# Side-chain substitutions in a minibinder against a DUF5674 family protein

The target is a DUF5674 family protein from Lachnospiraceae.

Target sequence: MIILDHLYTKDELLAINEFPNGFVKGVVDVKKGCVALDADMHYQLADYLKAEQESKEEDMWGFNLWLENDEFEDILEYDSLINIHNNQVHGFPRGGMSIMDPGIEERATEVIKKWIQL

Starting binder sequence: SKELDKAIEKYLKILRKEFEKEFGEKVDDEIYNRIKEEGMPLHREAFEEKLKKSGDPDKALFRLKDSMKDFVFYNALKYIKEKKAQ

In silico complex, binder last:
Amino acid sequence: MIILDHLYTKDELLAINEFPNGFVKGVVDVKKGCVALDADMHYQLADYLKAEQESKEEDMWGFNLWLENDEFEDILEYDSLINIHNNQVHGFPRGGMSIMDPGIEERATEVIKKWIQL
Amino acid sequence: SKELDKAIEKYLKILRKEFEKEFGEKVDDEIYNRIKEEGMPLHREAFEEKLKKSGDPDKALFRLKDSMKDFVFYNALKYIKEKKAQ
């Protein structure tokens, strides 16, 4: 697990570990503007951000990276179990594992792009 | 499809055993069936959505297995804890 502290390229990310299919899990804190990567489960990254950055549950959203893909829309995937509850809290009671609020998705993408060059 | 549902059910049994080995906690039938019923539509969606988007059955299967492990492990921990608190 790492909290990103500079702008990472795809090559730098792929050098961190062995990632089958280039698949990496991440959690973004849309308020504090931080990102944690590389755990087996999204909730582990959320707990890591709570411990290391004092992140709050309602500010954190899960995502995946498919680093072998070329296009941004194929690389970044908002799909995590931890998003279900936060969608409900933000007024989407039938929200699934994606981010249902477009404003939150836009902010999450802005934060991710601050730390990852896609 | 019924073939997808059978594959999901087969892998759920594997994950139940993997959880019990890793955490040393029994997942009783009540908890197991709850996890299965709650998760089945999400697991179908995870596979079908990735297959449609990527066109790659192997990537769709990879995503499905990963999503299922997250769901099973997280909810097994949660429901065992709730049951112990009663």

All structures and binding effects described here are computed rather than measured.

## Trial 1: phenylalanine 62 to histidine, arginine 63 to lysine

In the binder's third helix, Phe62 rests against target Pro20, Phe23 and Trp66. Arg63 shares the two aromatic partners and forms salt bridges with target Glu77 and Asp79. Replacing both leaves computed binding about level, and the start remains the working design. The binder docks differently, with His62 lacking a steady partner and Lys63 against target Phe23, so the new placement may offset the lost contacts.

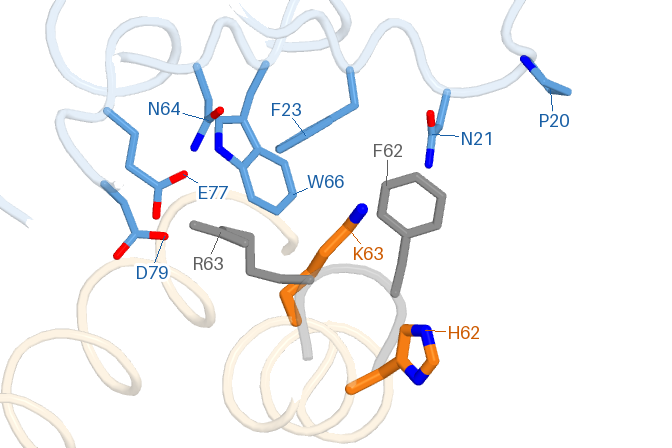
Phenylalanine 62 to histidine and arginine 63 to lysine, with old side chains gray, new ones orange, and target residues, including Phe23, Trp66 and Asp79, blue. Each close-up shows one of several predicted models, with close polar atoms joined by dashes; the discussion ignores those that don't recur across predictions.

## Trial 2: phenylalanine 62 to asparagine, serine 67 to isoleucine

The binder gives up the Phe62 ring along with Ser67, which grazes target Met97. Computed binding goes down sharply, and no reliable complex emerges. Lost aromatic packing is a plausible cause, though the bulkier isoleucine may contribute.

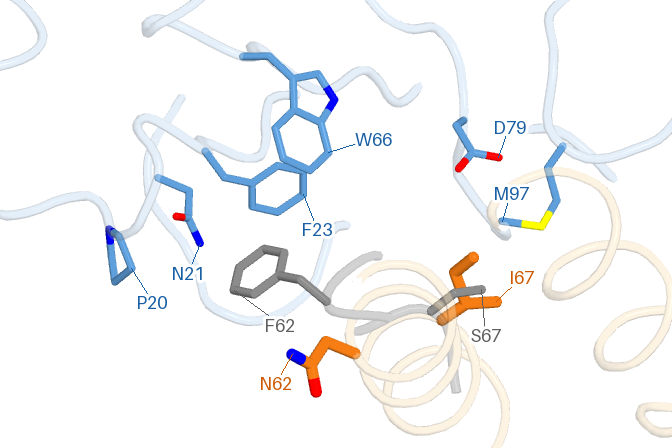
Phenylalanine 62 to asparagine and serine 67 to isoleucine, with target Phe23, Trp66 and Met97.

## Trial 3: phenylalanine 62 to tyrosine

This substitution adds a hydroxyl to the ring lying against target Pro20, Phe23 and Trp66. It is predicted to be tolerated, without gain, and is not kept. The binder shifts, leaving Tyr62 without steady contact and Arg63 without its salt bridges. New contacts, including a bridge from binder Lys50 to target Asp79, may compensate.

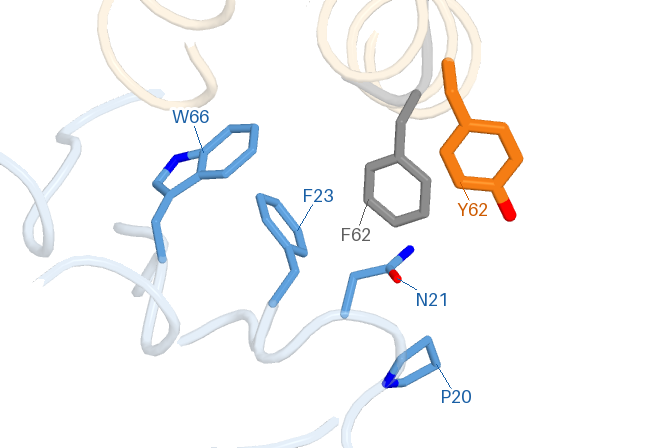
Phenylalanine 62 to tyrosine, with target Pro20, Phe23 and Trp66.

## Trial 4: glutamate 49 to lysine

Glu49, in the binder's second helix, has no lasting target contact. Reversing its charge is predicted to boost binding, and Lys49 enters the working design. It only brushes target Tyr78 and Ser98, but binder Lys53 gains a hydrogen bond to the backbone of target Glu73. A positive charge probably suits this acidic stretch of the target better.

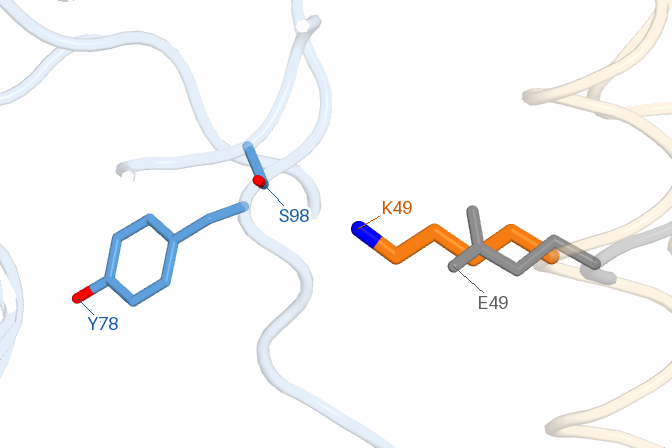
Glutamate 49 to lysine, with target Tyr78 and Ser98.

## Trial 5: leucine 42 to arginine, glutamate 45 to lysine

In the same helix, Leu42 leans on target Ile84, and Glu45 skims target Met97. The predicted effect of making both positive is negative. Arg42 moves to Met97, Lys45 finds no regular partner, and binder Lys50 loses its salt bridge to target Glu77. The value of added positive charge seems to depend on its location.

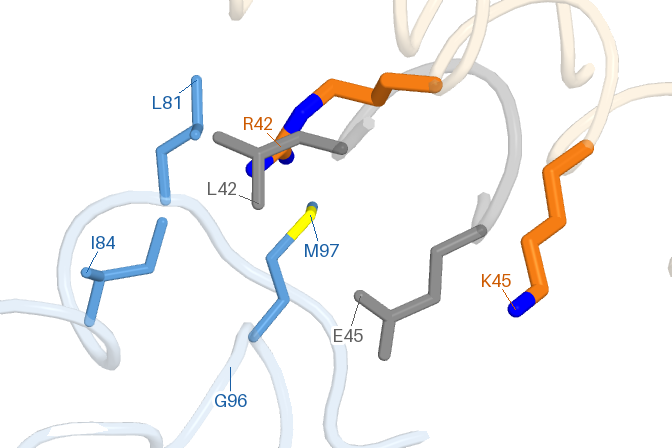
Leucine 42 to arginine and glutamate 45 to lysine, with target Ile84 and Met97.

## Trial 6: aspartate 66 to tryptophan, leucine 77 to valine

In the binder's third helix, Asp66 touches target Phe23 and pairs with target Lys25, while Leu77 just reaches target Tyr43. The substitutions are predicted to be severely damaging, and no dependable binding mode is found. Tryptophan removes a salt bridge and may be too large for the site.

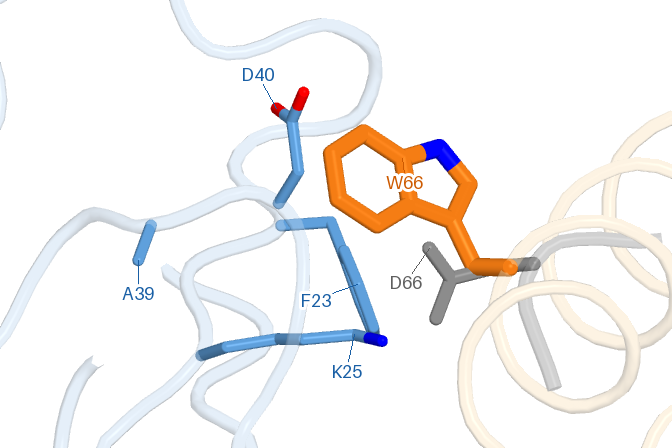
Aspartate 66 to tryptophan, with target Phe23, Lys25 and Asp40.

## Trial 7: phenylalanine 62 to isoleucine, arginine 63 to serine

Both original binder residues contact target Phe23 and Trp66, and Arg63 also bridges to target Glu77 and Asp79. Their joint replacement is computed to be highly unfavorable. The binder cannot be placed with confidence, perhaps because two smaller side chains cover too little of the aromatic patch.

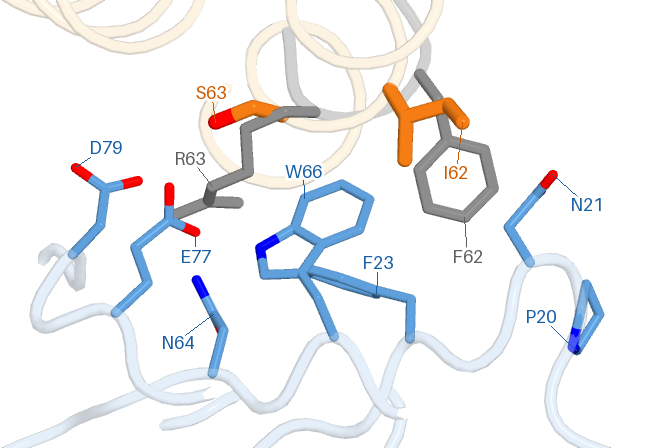
Phenylalanine 62 to isoleucine and arginine 63 to serine, with target Phe23, Trp66, Glu77 and Asp79.

## Trial 8: arginine 63 to asparagine

Binder Arg63, with its aromatic contacts and two salt bridges, now changes alone. Computed binding goes up, and the substitution is carried forward. Asn63 lies against target Trp66 and hydrogen-bonds to target Asp79, while binder Lys53 gains a salt bridge to target Glu77. The short, neutral amide may give that lysine better access.

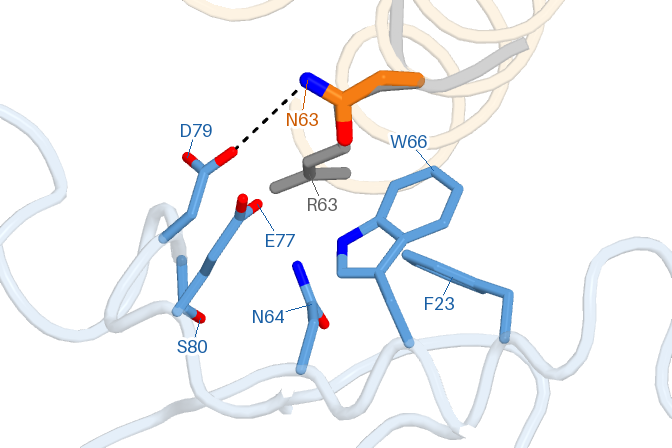
Arginine 63 to asparagine, with target Trp66, Glu77 and Asp79.

## Trial 9: aspartate 66 to tryptophan

Binder Asp66, still beside target Phe23 and Lys25, is the only residue replaced. Tryptophan is predicted to diminish binding greatly, again leaving no credible complex. It is therefore disruptive without the valine of trial 6, probably through crowding.

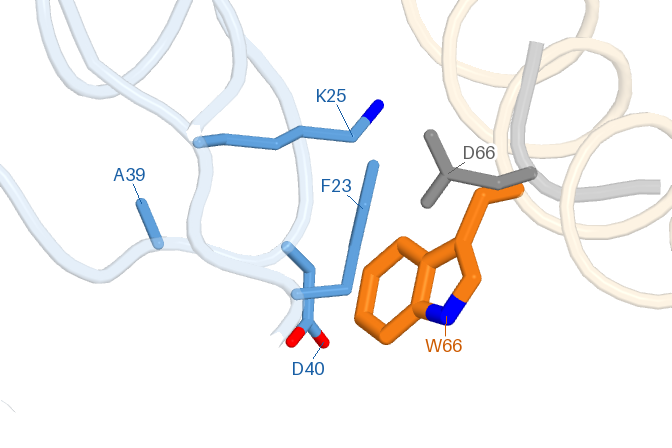
Aspartate 66 to tryptophan, with target Phe23, Lys25, Ala39 and Asp40.

## Trial 10: phenylalanine 23 to tyrosine

The binder's own Phe23, in its first helix, makes no consistent target contact. With tyrosine there, the predicted effect is neutral and the working design stands. Tyr23 grazes target Tyr43 and Gln44, apparently too lightly to matter.

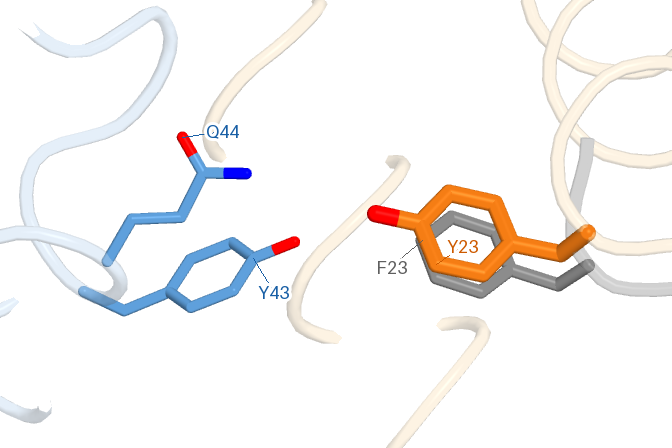
Binder phenylalanine 23 to tyrosine, with target Tyr43 and Gln44.

## Trial 11: aspartate 66 to glutamate, leucine 77 to phenylalanine

Two binder residues grow: Asp66, paired with target Lys25, and Leu77, now resting on target Tyr43. Computed binding goes down. Glu66 keeps the salt bridge and adds a backbone hydrogen bond to Lys25, but Phe77 scarcely meets Tyr43. Either larger side chain could be the poorer fit.

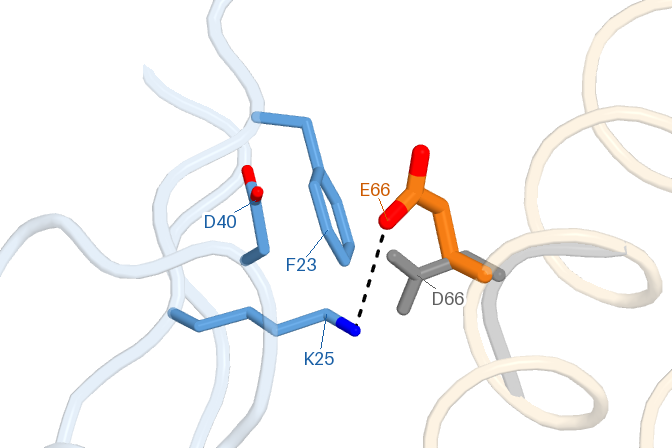
Aspartate 66 to glutamate, with target Phe23, Lys25 and Asp40.

## Trial 12: phenylalanine 23 to tyrosine, aspartate 66 to asparagine

The binder's unengaged Phe23 again becomes tyrosine, while Asp66 loses the charge it offers target Lys25. The pair is predicted to be advantageous, and both join the working design. Tyr23 brushes target Met41 and Tyr43. Asn66 sits against target Phe23 and Lys25, with a backbone hydrogen bond to the latter. Since tyrosine alone changes little, asparagine is the likelier cause, perhaps by avoiding repulsion from target Asp40.

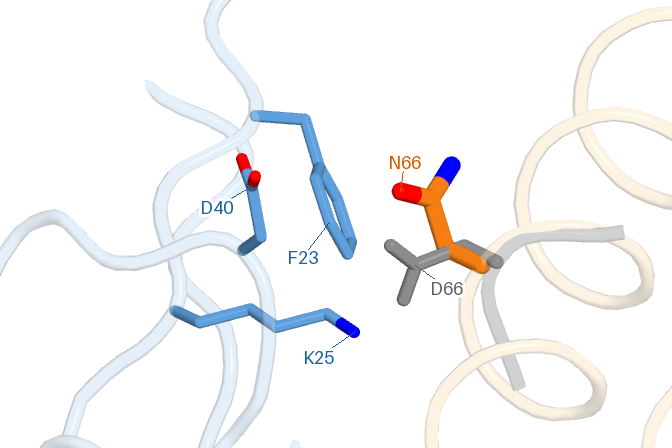
Aspartate 66 to asparagine, with target Phe23, Lys25 and Asp40.

## Trial 13: lysine 59 to isoleucine, tyrosine 74 to isoleucine

Along the binder's third helix, Lys59 meets target Trp66, and Tyr74 spans target Tyr43 and Leu81. The predicted effect of two isoleucines is strongly negative. Ile59 keeps Trp66 and adds target Asn21, but Ile74 misses Tyr43, and binder Lys53 and Asn63 lose polar bonds. Either substitution may unsettle the interface.

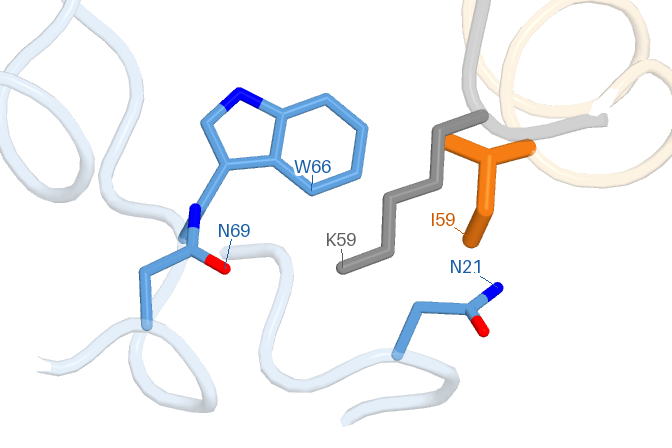
Lysine 59 to isoleucine, with target Asn21, Trp66 and Asn69.

## Trial 14: tyrosine 23 to asparagine, phenylalanine 73 to leucine

Binder Tyr23 lightly touches target Met41 and Tyr43, and binder Phe73 presses on Met41. Without these rings, computed binding goes down steeply. Leu73 still reaches Met41, Asn23 has no steady partner, and binder Lys53 loses its salt bridge. These modest changes do not explain so large a drop.

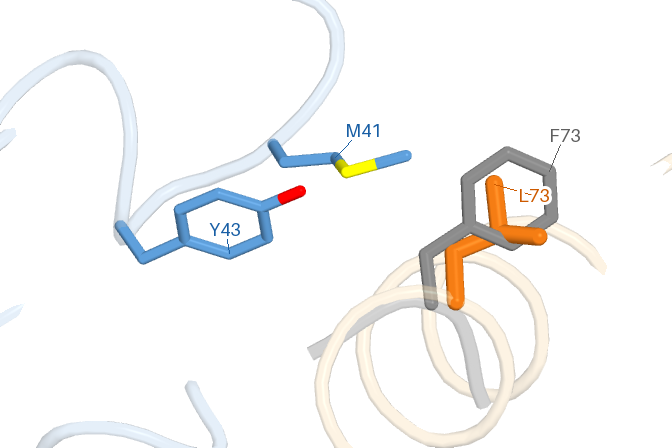
Phenylalanine 73 to leucine, with target Met41 and Tyr43.

## Trial 15: leucine 42 to histidine

Binder Leu42 makes a nonpolar contact with target Ile84. Histidine here is computed to be unfavorable. It reaches both Ile84 and target Met97, but the bridge from binder Lys53 to target Glu77 disappears. A polar imidazole may be a poor match for these hydrophobic neighbors.

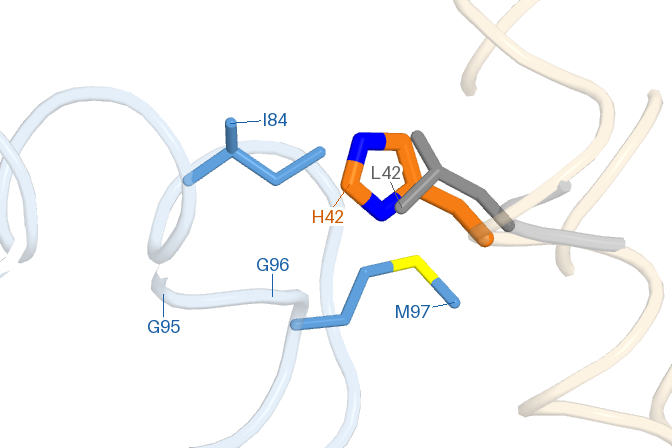
Leucine 42 to histidine, with target Ile84, Gly96 and Met97.

## Trial 16: lysine 50 to threonine, asparagine 66 to tryptophan

Binder Lys50 lies along target Trp66 and pairs with target Glu77, while binder Asn66 meets target Phe23 and Lys25. Replacing them is predicted to diminish binding drastically, with no trustworthy docking. Tryptophan alone could account for this, as in trial 9, so the cost of threonine is unknown.

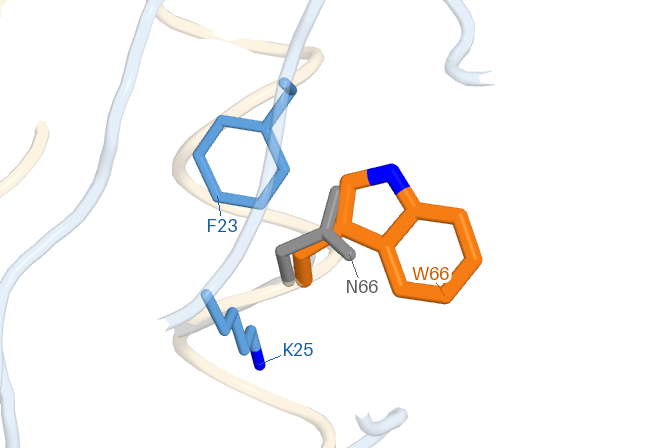
Asparagine 66 to tryptophan, overlaid on the working design's pose, with target Phe23 and Lys25.

## Trial 17: asparagine 63 to arginine

Binder Asn63, which contacts target Trp66 and Asp79, reverts to its starting identity. The reversal is predicted to be damaging. Arg63 regains its bridges to target Glu77 and Asp79, while binder Lys53 loses its own to Glu77. As in trial 8, the two positive side chains appear to compete.

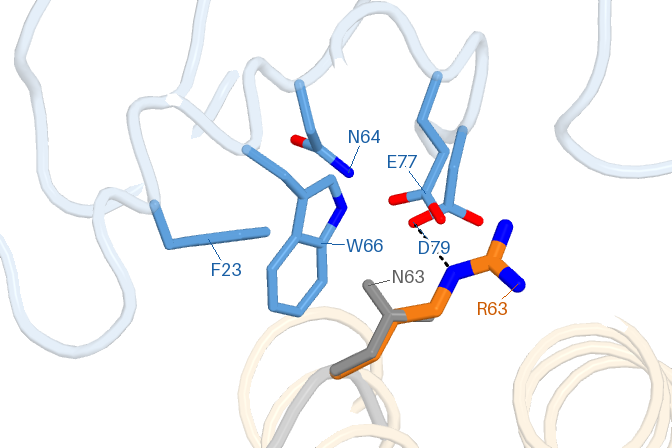
Asparagine 63 to arginine, with target Trp66, Glu77 and Asp79.

## Trial 18: phenylalanine 62 to valine, phenylalanine 71 to methionine

Binder Phe62 covers target Pro20, Phe23 and Trp66, whereas Phe71 only skims target Leu81. Changing both is computed to be very unfavorable. Val62 no longer reaches Pro20, and Met71 grazes Leu81 and target Met97. The missing ring at 62 is again a plausible cause, though it is not isolated.

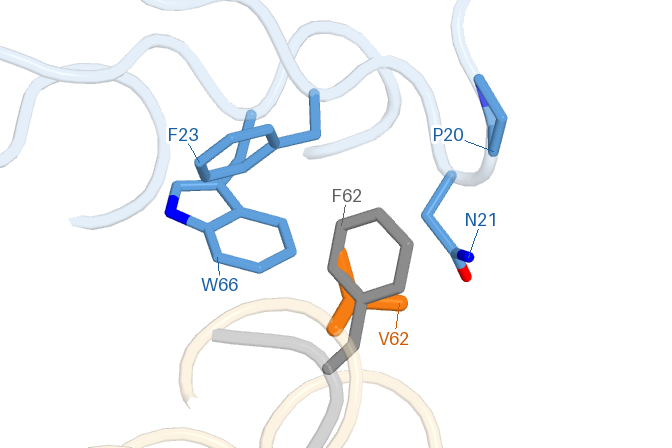
Phenylalanine 62 to valine, with target Pro20, Phe23 and Trp66.

## Trial 19: tyrosine 23 to leucine, leucine 42 to tyrosine

Binder Tyr23 brushes target Met41 and Tyr43, and Leu42 rests on target Ile84. The predicted effect of exchanging them is positive, and both substitutions are kept. Leu23 has no lasting target contact, Tyr42 spreads over target Ile84, Gly96 and Met97, and binder Phe71 settles onto target Leu81. Tyrosine may offer this patch more nonpolar surface than histidine or arginine does, although Leu23 could also contribute.

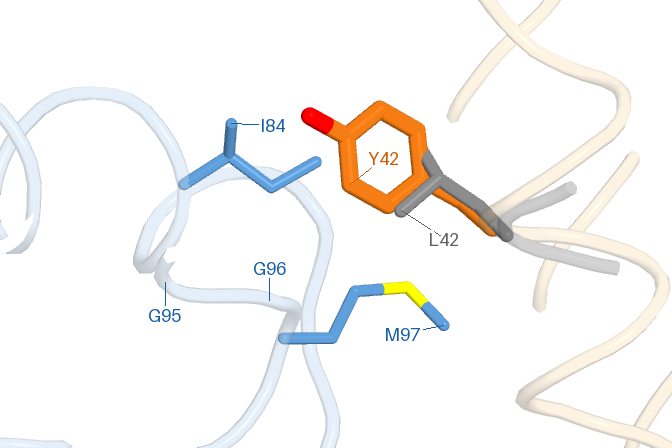
Leucine 42 to tyrosine, with target Ile84, Gly96 and Met97.

## The final design and what the target wants

The best design comes from trial 19, with computed binding far above that of the start. It carries phenylalanine 23 to leucine, leucine 42 to tyrosine, glutamate 49 to lysine, arginine 63 to asparagine and aspartate 66 to asparagine, and its interface is predicted with confidence.

Final binder sequence: SKELDKAIEKYLKILRKEFEKELGEKVDDEIYNRIKEEGMPYHREAFEKKLKKSGDPDKALFNLKNSMKDFVFYNALKYIKEKKAQ

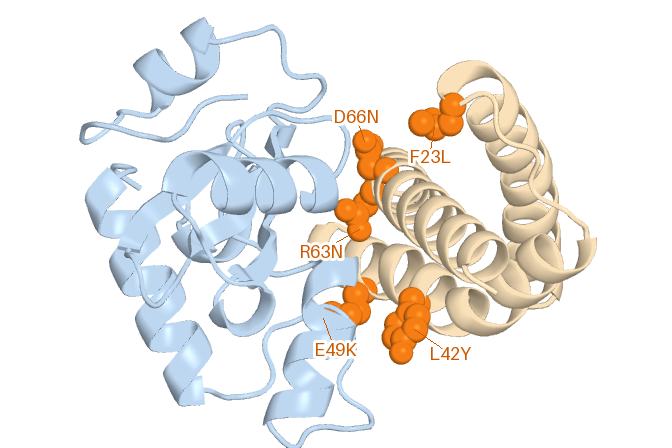
The final complex, with the target pale blue, the binder pale orange, and side chains that differ from the start as orange spheres.

The predictions favor an aromatic ring at binder position 62, where phenylalanine covers target Pro20, Phe23 and Trp66, and compact, neutral amides at 63 and 66. Further along that helix, Asp70 pairs with target Lys25 and hydrogen-bonds to target His42, though it is never varied. Binder Phe71, Phe73, Tyr74 and Leu77 supply a largely nonpolar face for target Met41, Tyr43 and Leu81.

On the second helix, the favored arrangement has tyrosine at 42 against target Ile84 and Met97, lysine at 49, and Lys50 and Lys53 paired with target Glu77.

The predictions disfavor tryptophan at binder position 66, histidine at 42 and arginine at 63. Nonaromatic replacements at 62, 71, 73 and 74 also look risky, though that evidence comes only from paired substitutions.